The target is a MerR family transcriptional regulator from Lactococcus, or possibly one domain of it.

Target sequence: MKELKMPTIQEVSRKFKVSSSSIRFYERKGFLSIPRDKNGNRIFDEESLTRLELVLHYRTAGVSLEDIHEIFKNYMNHQVSVQLLKKTAQDLDNKIAELEKTRVFLADKIIFHEQLAQKEKG

Starting binder sequence: MEFKDLSPKEKEEAIDKISDIAVDLGPGLDPKEAKKVIKKIEKVIKRFGRKIQLEIAAKSLKELLEDKLIVKEEPENAKEFEKLLKEVEKLLN

Computed backbone of the complex, before any changes:
């Protein structure tokens, strides 16, 4: 039987590892424009899935919803997109530096307690 | 006809409609607005009984509030979804 079966929102949710409610929220806020059939059911065509994946990638990279709006709104103005993405990249670099400091602190604490534990044995 | 008697497809369609209403609510909810939303949910799918409809709505709101990125970046919407969730949970007692 040849059936064109569009994925349900639950199947999309599992594929992209995002809740169905978040997908609905992104659609409500205008980040996604998912076609509907005559019965009101979502048609997750390839364009819709590509757009969802893009939104999720920006979110994972730390791009704010406001900045995603500006990027989509200014689709033809690539300088706006570069500006916003460079800002996000700098913010990400700053976070990485802070996490490195935290990692060093933890490593020092592990060594300290390991040394004390060895002295207690002997 | 009860929810459990529906086919898998019918169940998904019903869940989708209730979840859309729960998420589609705009900013500015106060206690009166939350009650209006709950009444909308109850009207769309009366045949499932109040408890099942509210459980579906609560699940959808909880899932949305678990998205840390949305909650951080849309704090006003998150506050409104939290208010609605609290009202739904009161009715489930």
């Amino acid at each position: 039987m040849k059936e064109l079966k569009m994925p349900t929102i639950q199947e999309v949710s599992r594929k992209f590892k995002v809740s169905s409610s978040s997908i609905r929220f992104y659609e409500r806020k205008g980040f996604l424009s998912i076609p509907r059939d005559k019965n009101g059911n979502r048609i997750f065509d390839e364009e819709s899935l590509t757009r969802l994946e893009l939104v999720l990638h920006y979110r994972t990279a730390g791009v704010s919803l406001e900045d995603i709006h500006e990027i989509f709104k200014n689709y033809m103005n690539h300088q706006v997109s570069v500006q916003l993405l460079k800002k996000t990249a700098q913010d990400l670099d700053n976070k990485i530096a802070e996490l490195e400091k935290t990692r060093v602190f933890l490593a020092d604490k592990i060594i300290f307690h390991e040394q004390l534990a060895q002295k207690e044995k002997g | 006809m009860e929810f459990k008697d529906l086919s898998p497809k019918e169940k998904e369609e019903a869940i989708d409609k209730i979840s859309d209403i729960a998420v589609d609510l705009g900013p500015g909810l106060d206690p009166k607005e939350a009650k209006k939303v709950i009444k909308k949910i109850e009207k769309v799918i009366k045949r499932f009984g109040r408890k099942i409809q509210l459980e579906i709505a609560a699940k959808s709101l909880k899932e949305l509030l678990e998205d840390k990125l949305i909650v951080k970046e849309e704090p006003e919407n998150a506050k409104e979804f939290e208010k609605l969730l609290k009202e739904v949970e009161k009715l489930l007692n």

Every structure and outcome here reflects how a computational model sees the interface, and none comes from an experiment.

What happens when the binder takes p.Ser60Ile and p.Glu73Met? Ser60, in helix 3, makes a backbone hydrogen bond to target Ser21, and Glu73, in helix 4, rests against target Ser64 and Leu65.

Predicted affinity falls, and the starting design remains the running best. The mutant cannot be placed reliably on the target, so its contacts are unknown and neither mutation can be singled out.

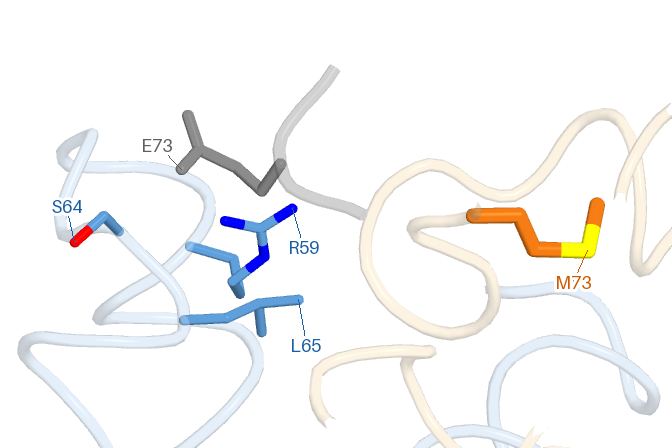
The p.Glu73Met mutation is overlaid on the earlier pose near target Arg59, Ser64 and Leu65, with the old side chain gray, the new one orange and target residues blue. In every panel, a dashed line is a polar contact in that particular model; only those that persist from model to model count as bonds in the text.

How do p.Glu12Ala and p.Ser60Asp fare? Glu12, in helix 1, lies against target Thr8, while Ser60 bonds to target Ser21.

The pair is predicted to be deleterious and is dropped. Again no dependable pose emerges. Position 60 may have little room for larger residues, but each mutation there comes with a second change.

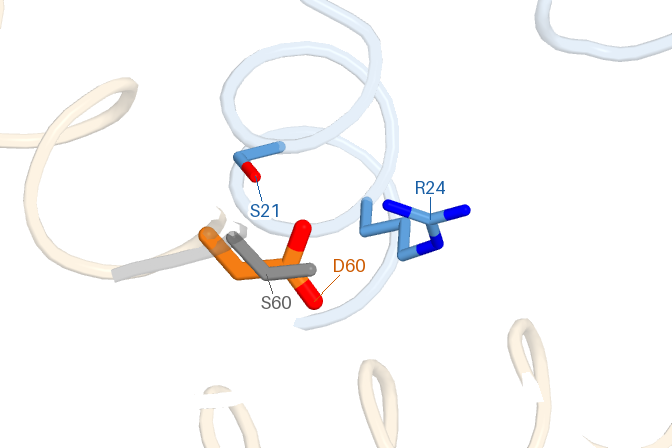
The p.Ser60Asp mutation is shown with target Ser21 and Arg24.

What does p.Pro27Leu do to a helix 1 residue with no consistent target contact?

The modelled interface improves, making this the running best. Leu27 settles against target Phe25 and Arg28, probably helping by covering the aromatic ring and the arginine's hydrocarbon stem. Elsewhere, Glu12 gains a hydrogen bond to target Thr8, and Glu73 reaches target Arg59 and the Leu65 backbone.

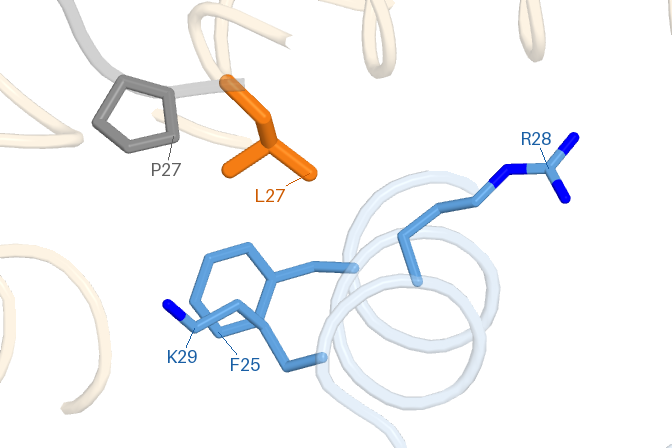
The p.Pro27Leu mutation appears near target Phe25, Arg28 and Lys29, with the old binder overlaid on the new pose.

What follows from p.Lys68Glu and p.Leu69Tyr in helix 4? Lys68 has no lasting target contact, and Leu69 leans on target Arg59.

Predicted affinity rises sharply, and both mutations join the running best. Tyr69 lies against target Arg59 and Leu65 and hydrogen-bonds to the Val63 and Leu65 backbone. Binder Asp67 also replaces Glu73 as Arg59's salt-bridge partner. Tyrosine's combination of ring and hydroxyl is the likelier cause, since Glu68 stays off the target, but the mutations are not tested separately.

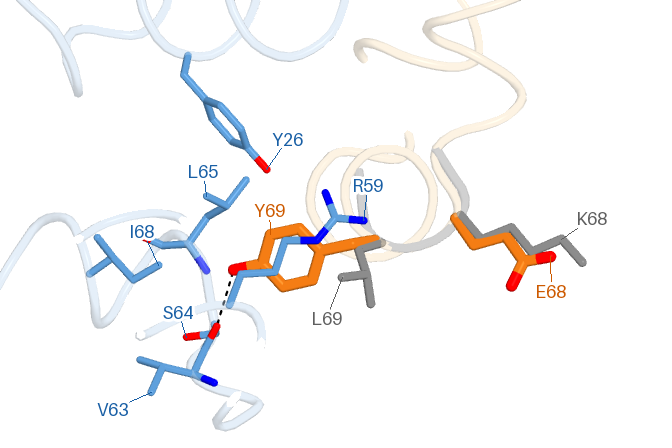
The p.Leu69Tyr and p.Lys68Glu mutations are shown with target Arg59, Val63, Ser64 and Leu65.

Ser19 and Val23, in helix 1, both touch target Arg24. What is the effect of p.Ser19Gly with p.Val23Ile?

They are predicted to be beneficial and are carried forward. Gly19 only grazes Arg24, while Ile23 spans target Arg24 and Arg28. Binder Ile15 gains a backbone hydrogen bond to Arg24, Leu27 reaches target Lys29, and Glu33 pairs with Arg28, although Asp16 loses its salt bridge to target Arg42. Together, the mutations may let the helix sit more snugly.

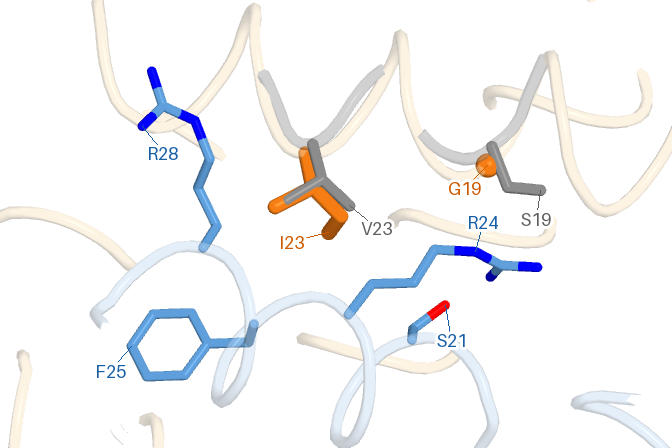
The p.Val23Ile and p.Ser19Gly mutations are shown with target Arg24, Phe25 and Arg28.

How does the binder respond to p.Glu33Pro and p.Phe81Gln? Glu33, in helix 2, forms a salt bridge with target Arg28, and Phe81, in helix 5, rests on target Phe25.

The modelled interface deteriorates, so the running best stands. Neither new residue keeps a regular contact. Losing the charge pair, the aromatic packing or both could account for it.

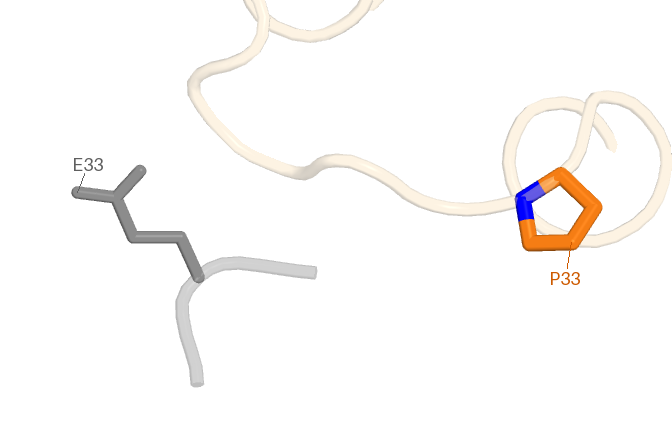
The p.Glu33Pro mutation is shown with the old binder overlaid on the new pose and no target residue near enough to draw.

Ile70, in helix 4, nestles against target Ser22, Phe25 and Tyr26. What comes of p.Ile70Leu?

Predicted affinity falls, and isoleucine stays. Leu70 touches the same residues, though binder Glu33 loses its salt bridge to target Arg28. The local contacts do not explain the result; isoleucine's branching may simply fit better.

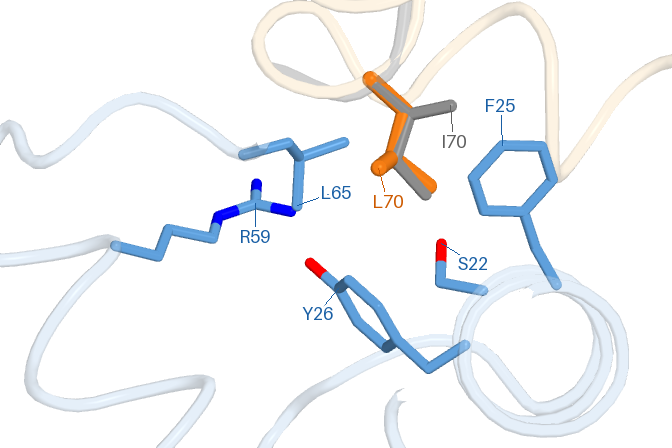
The p.Ile70Leu mutation is shown with target Ser22, Phe25 and Tyr26.

What about p.Glu63Leu with p.Tyr69Phe? Glu63, in helix 3, touches target Ser19 and hydrogen-bonds to Ser21. Tyr69 lies against target Arg59 and Leu65 and bonds to the Val63 and Leu65 backbone.

This mutant is predicted to be strongly deleterious and is set aside. It has no trustworthy pose. Both mutations remove hydrogen-bonding groups, a plausible cause, though their shares are unknown.

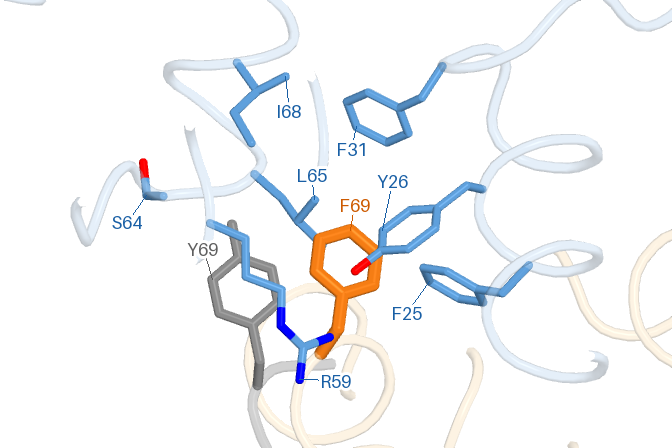
The p.Tyr69Phe mutation is overlaid on the earlier pose near target Arg59, Ser64 and Leu65.

Asp16, in helix 1, hydrogen-bonds to target Gln10 and forms a salt bridge with Arg24. Where does p.Asp16Glu lead?

Predicted affinity falls steeply, and aspartate is retained. Glu16 abandons those partners for the side chain and backbone of target Arg42, and the binder loses contacts to target Arg28 and Lys29. The charge is unchanged, so the extra length probably misplaces the carboxylate.

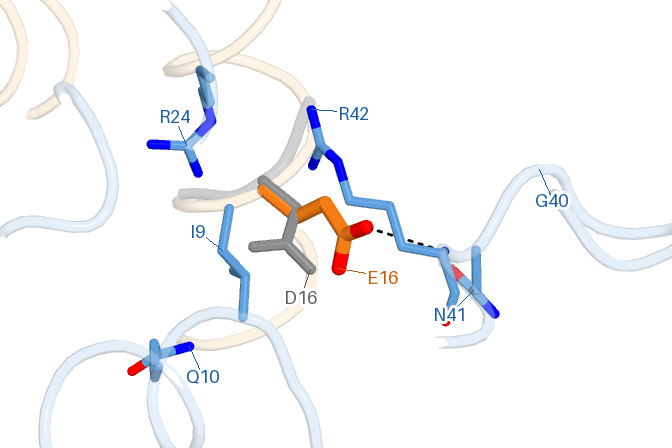
The p.Asp16Glu mutation is shown with target Gln10, Arg24 and Arg42.

What does p.Asp67Tyr bring? This binder loop residue hydrogen-bonds to target Ser22 and pairs with Arg59.

The modelled interface deteriorates badly, and the mutation is discarded. No binding arrangement is predicted with confidence. A bulky, neutral ring probably cannot replace a compact carboxylate between a hydroxyl and a positive charge.

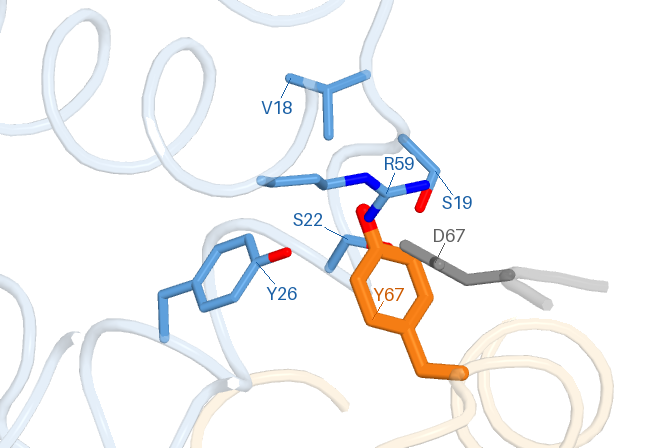
The p.Asp67Tyr mutation is overlaid on the earlier pose near target Ser22, Tyr26 and Arg59.

Asp24, in helix 1, makes a salt bridge with target Arg28. How does p.Asp24Tyr turn out?

It is predicted to be highly deleterious, leaving the running best unchanged. Tyr24 finds no stable partner, the binder shifts, and Ile23 and Leu27 both lose touch with Arg28. The salt bridge appears to help hold this stretch of helix in place.

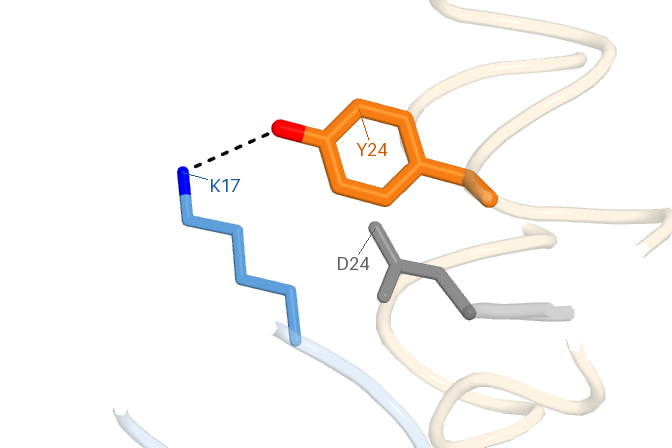
The p.Asp24Tyr mutation appears near target Lys17, with the old binder overlaid on the new pose.

What results from p.Gly19Trp and p.Glu74Trp? Gly19 brushes target Arg24, while Glu74, in a loop, rests on target Phe25 and pairs with Lys29.

Predicted affinity falls a long way, and neither is kept. Trp19 contacts target Ser21, Arg24 and Phe25, and Trp74 spreads over target Phe25, Tyr26, Lys29, Phe31 and Leu65. However, the Lys29 salt bridge disappears, as do binder contacts from Glu12 and Ile15. Added bulk may unseat helix 1, and the lost charge may also matter.

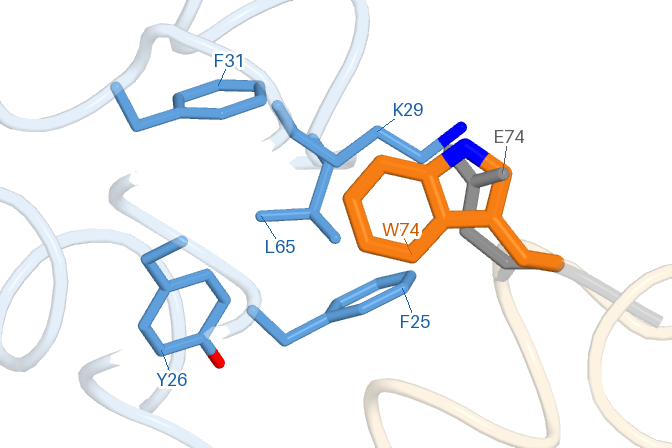
The p.Glu74Trp mutation is shown with target Phe25, Tyr26, Lys29, Phe31 and Leu65.

What does p.Glu74Phe do alone, replacing that same partner of target Phe25 and Lys29?

The modelled interface again deteriorates markedly, so glutamate remains. Phe74 lies against target Phe25, Lys29 and Leu65 but cannot form a salt bridge, and binder Leu27 also loses Lys29. Both aromatic mutants suggest that extra packing here does not repay the lost charge.

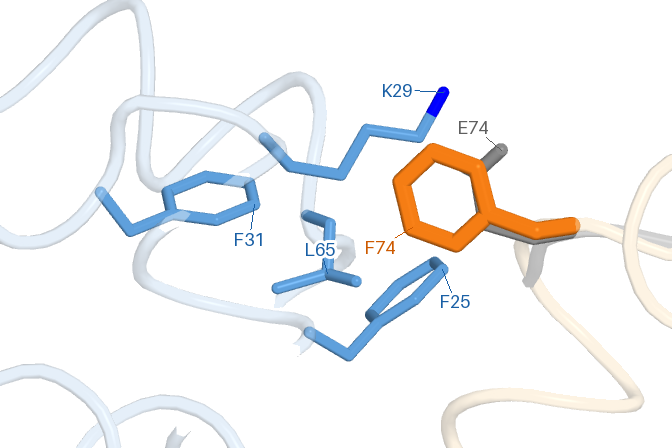
The p.Glu74Phe mutation is shown with target Phe25, Lys29 and Leu65.

How do p.Asp16Asn and p.Ile23Phe perform? Asp16 bonds to target Gln10 and Arg24, and Ile23 lies across target Arg24 and Arg28.

The combination is predicted to be severely deleterious and is not adopted. Asn16 only skims target Ile9, Gln10 and Arg24, while Phe23 trades Arg28 for target Phe25. Position 16 may need both aspartate's charge and its length, but the new ring could share the blame.

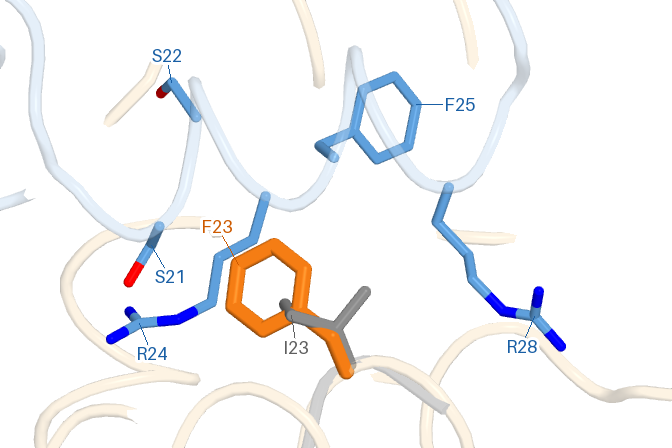
The p.Ile23Phe mutation is shown with target Arg24, Phe25 and Arg28.

What happens with p.Glu12Leu and p.Ile15Leu in helix 1? Glu12 touches and hydrogen-bonds to target Thr8, and Ile15 makes a backbone hydrogen bond to target Arg24.

Predicted affinity falls substantially, and the running best holds. The mutant's placement is too uncertain to read contacts from. Leu12 cannot hydrogen-bond through its side chain, which may contribute, but Leu15 could also alter the helix's fit.

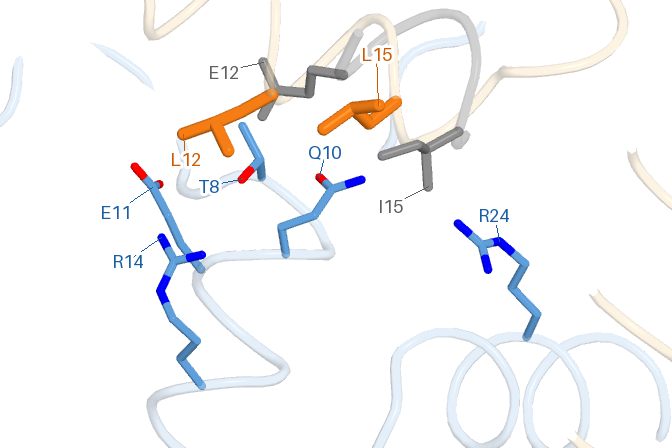
The p.Glu12Leu and p.Ile15Leu mutations are overlaid on the earlier pose near target Thr8, Gln10 and Arg24.

What is the effect of p.Glu12Gln alone on the residue that bonds to target Thr8?

The modelled interface deteriorates, and the mutation is left out. Gln12 moves to target Gln10, while binder Ile15 and Ile23 lose their respective contacts with target Arg24 and Arg28. Consistent with the alanine and leucine mutants, a carboxylate here seems to help position helix 1.

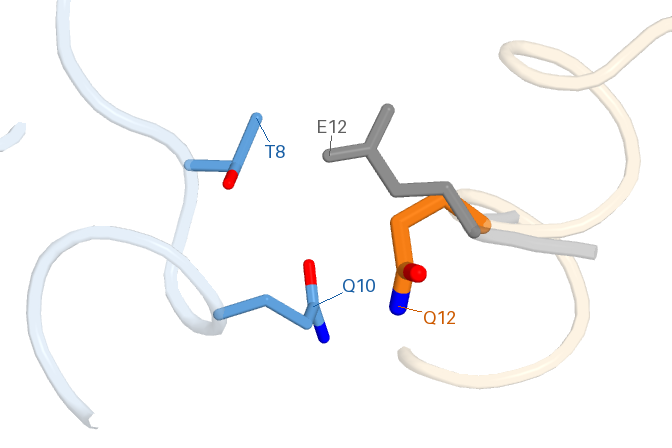
The p.Glu12Gln mutation is shown with target Thr8 and Gln10.

The best design overall carries p.Ser19Gly, p.Val23Ile, p.Pro27Leu, p.Lys68Glu and p.Leu69Tyr. Its interface is confidently modelled, and its predicted affinity is far above that of the starting design.

Final binder sequence: MEFKDLSPKEKEEAIDKIGDIAIDLGLGLDPKEAKKVIKKIEKVIKRFGRKIQLEIAAKSLKELLEDEYIVKEEPENAKEFEKLLKEVEKLLN

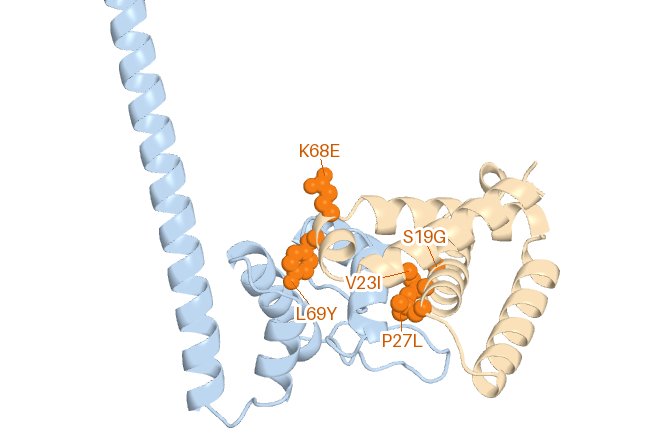
The whole final complex shows the target in pale blue, the binder in pale orange and side chains that differ from the start as orange spheres.

The predictions favor acidic binder residues facing this target's positive charges: Asp16 and the unmutated Asp20 at Arg24, Asp24 and Glu33 at Arg28, Asp67 at Arg59, and Glu74 at Lys29. They also favor hydrophobic side chains on and around target Phe25, supplied by binder Ile23, Leu27, Leu64, Ile70 and Phe81, with glycine at 19 accompanying Ile23. Hydrogen bonds complete the interface, from binder Glu12 to target Thr8, from Ser60 and Glu63 to target Ser21, and from Tyr69 to the target backbone at Val63 and Leu65.

The predictions argue against trading the acids at binder positions 24, 67 and 74 for aromatic rings, even when a ring touches more of the target. They also discourage seemingly mild swaps at Glu12, Asp16 and Ile70, where charge, length and branching appear to matter.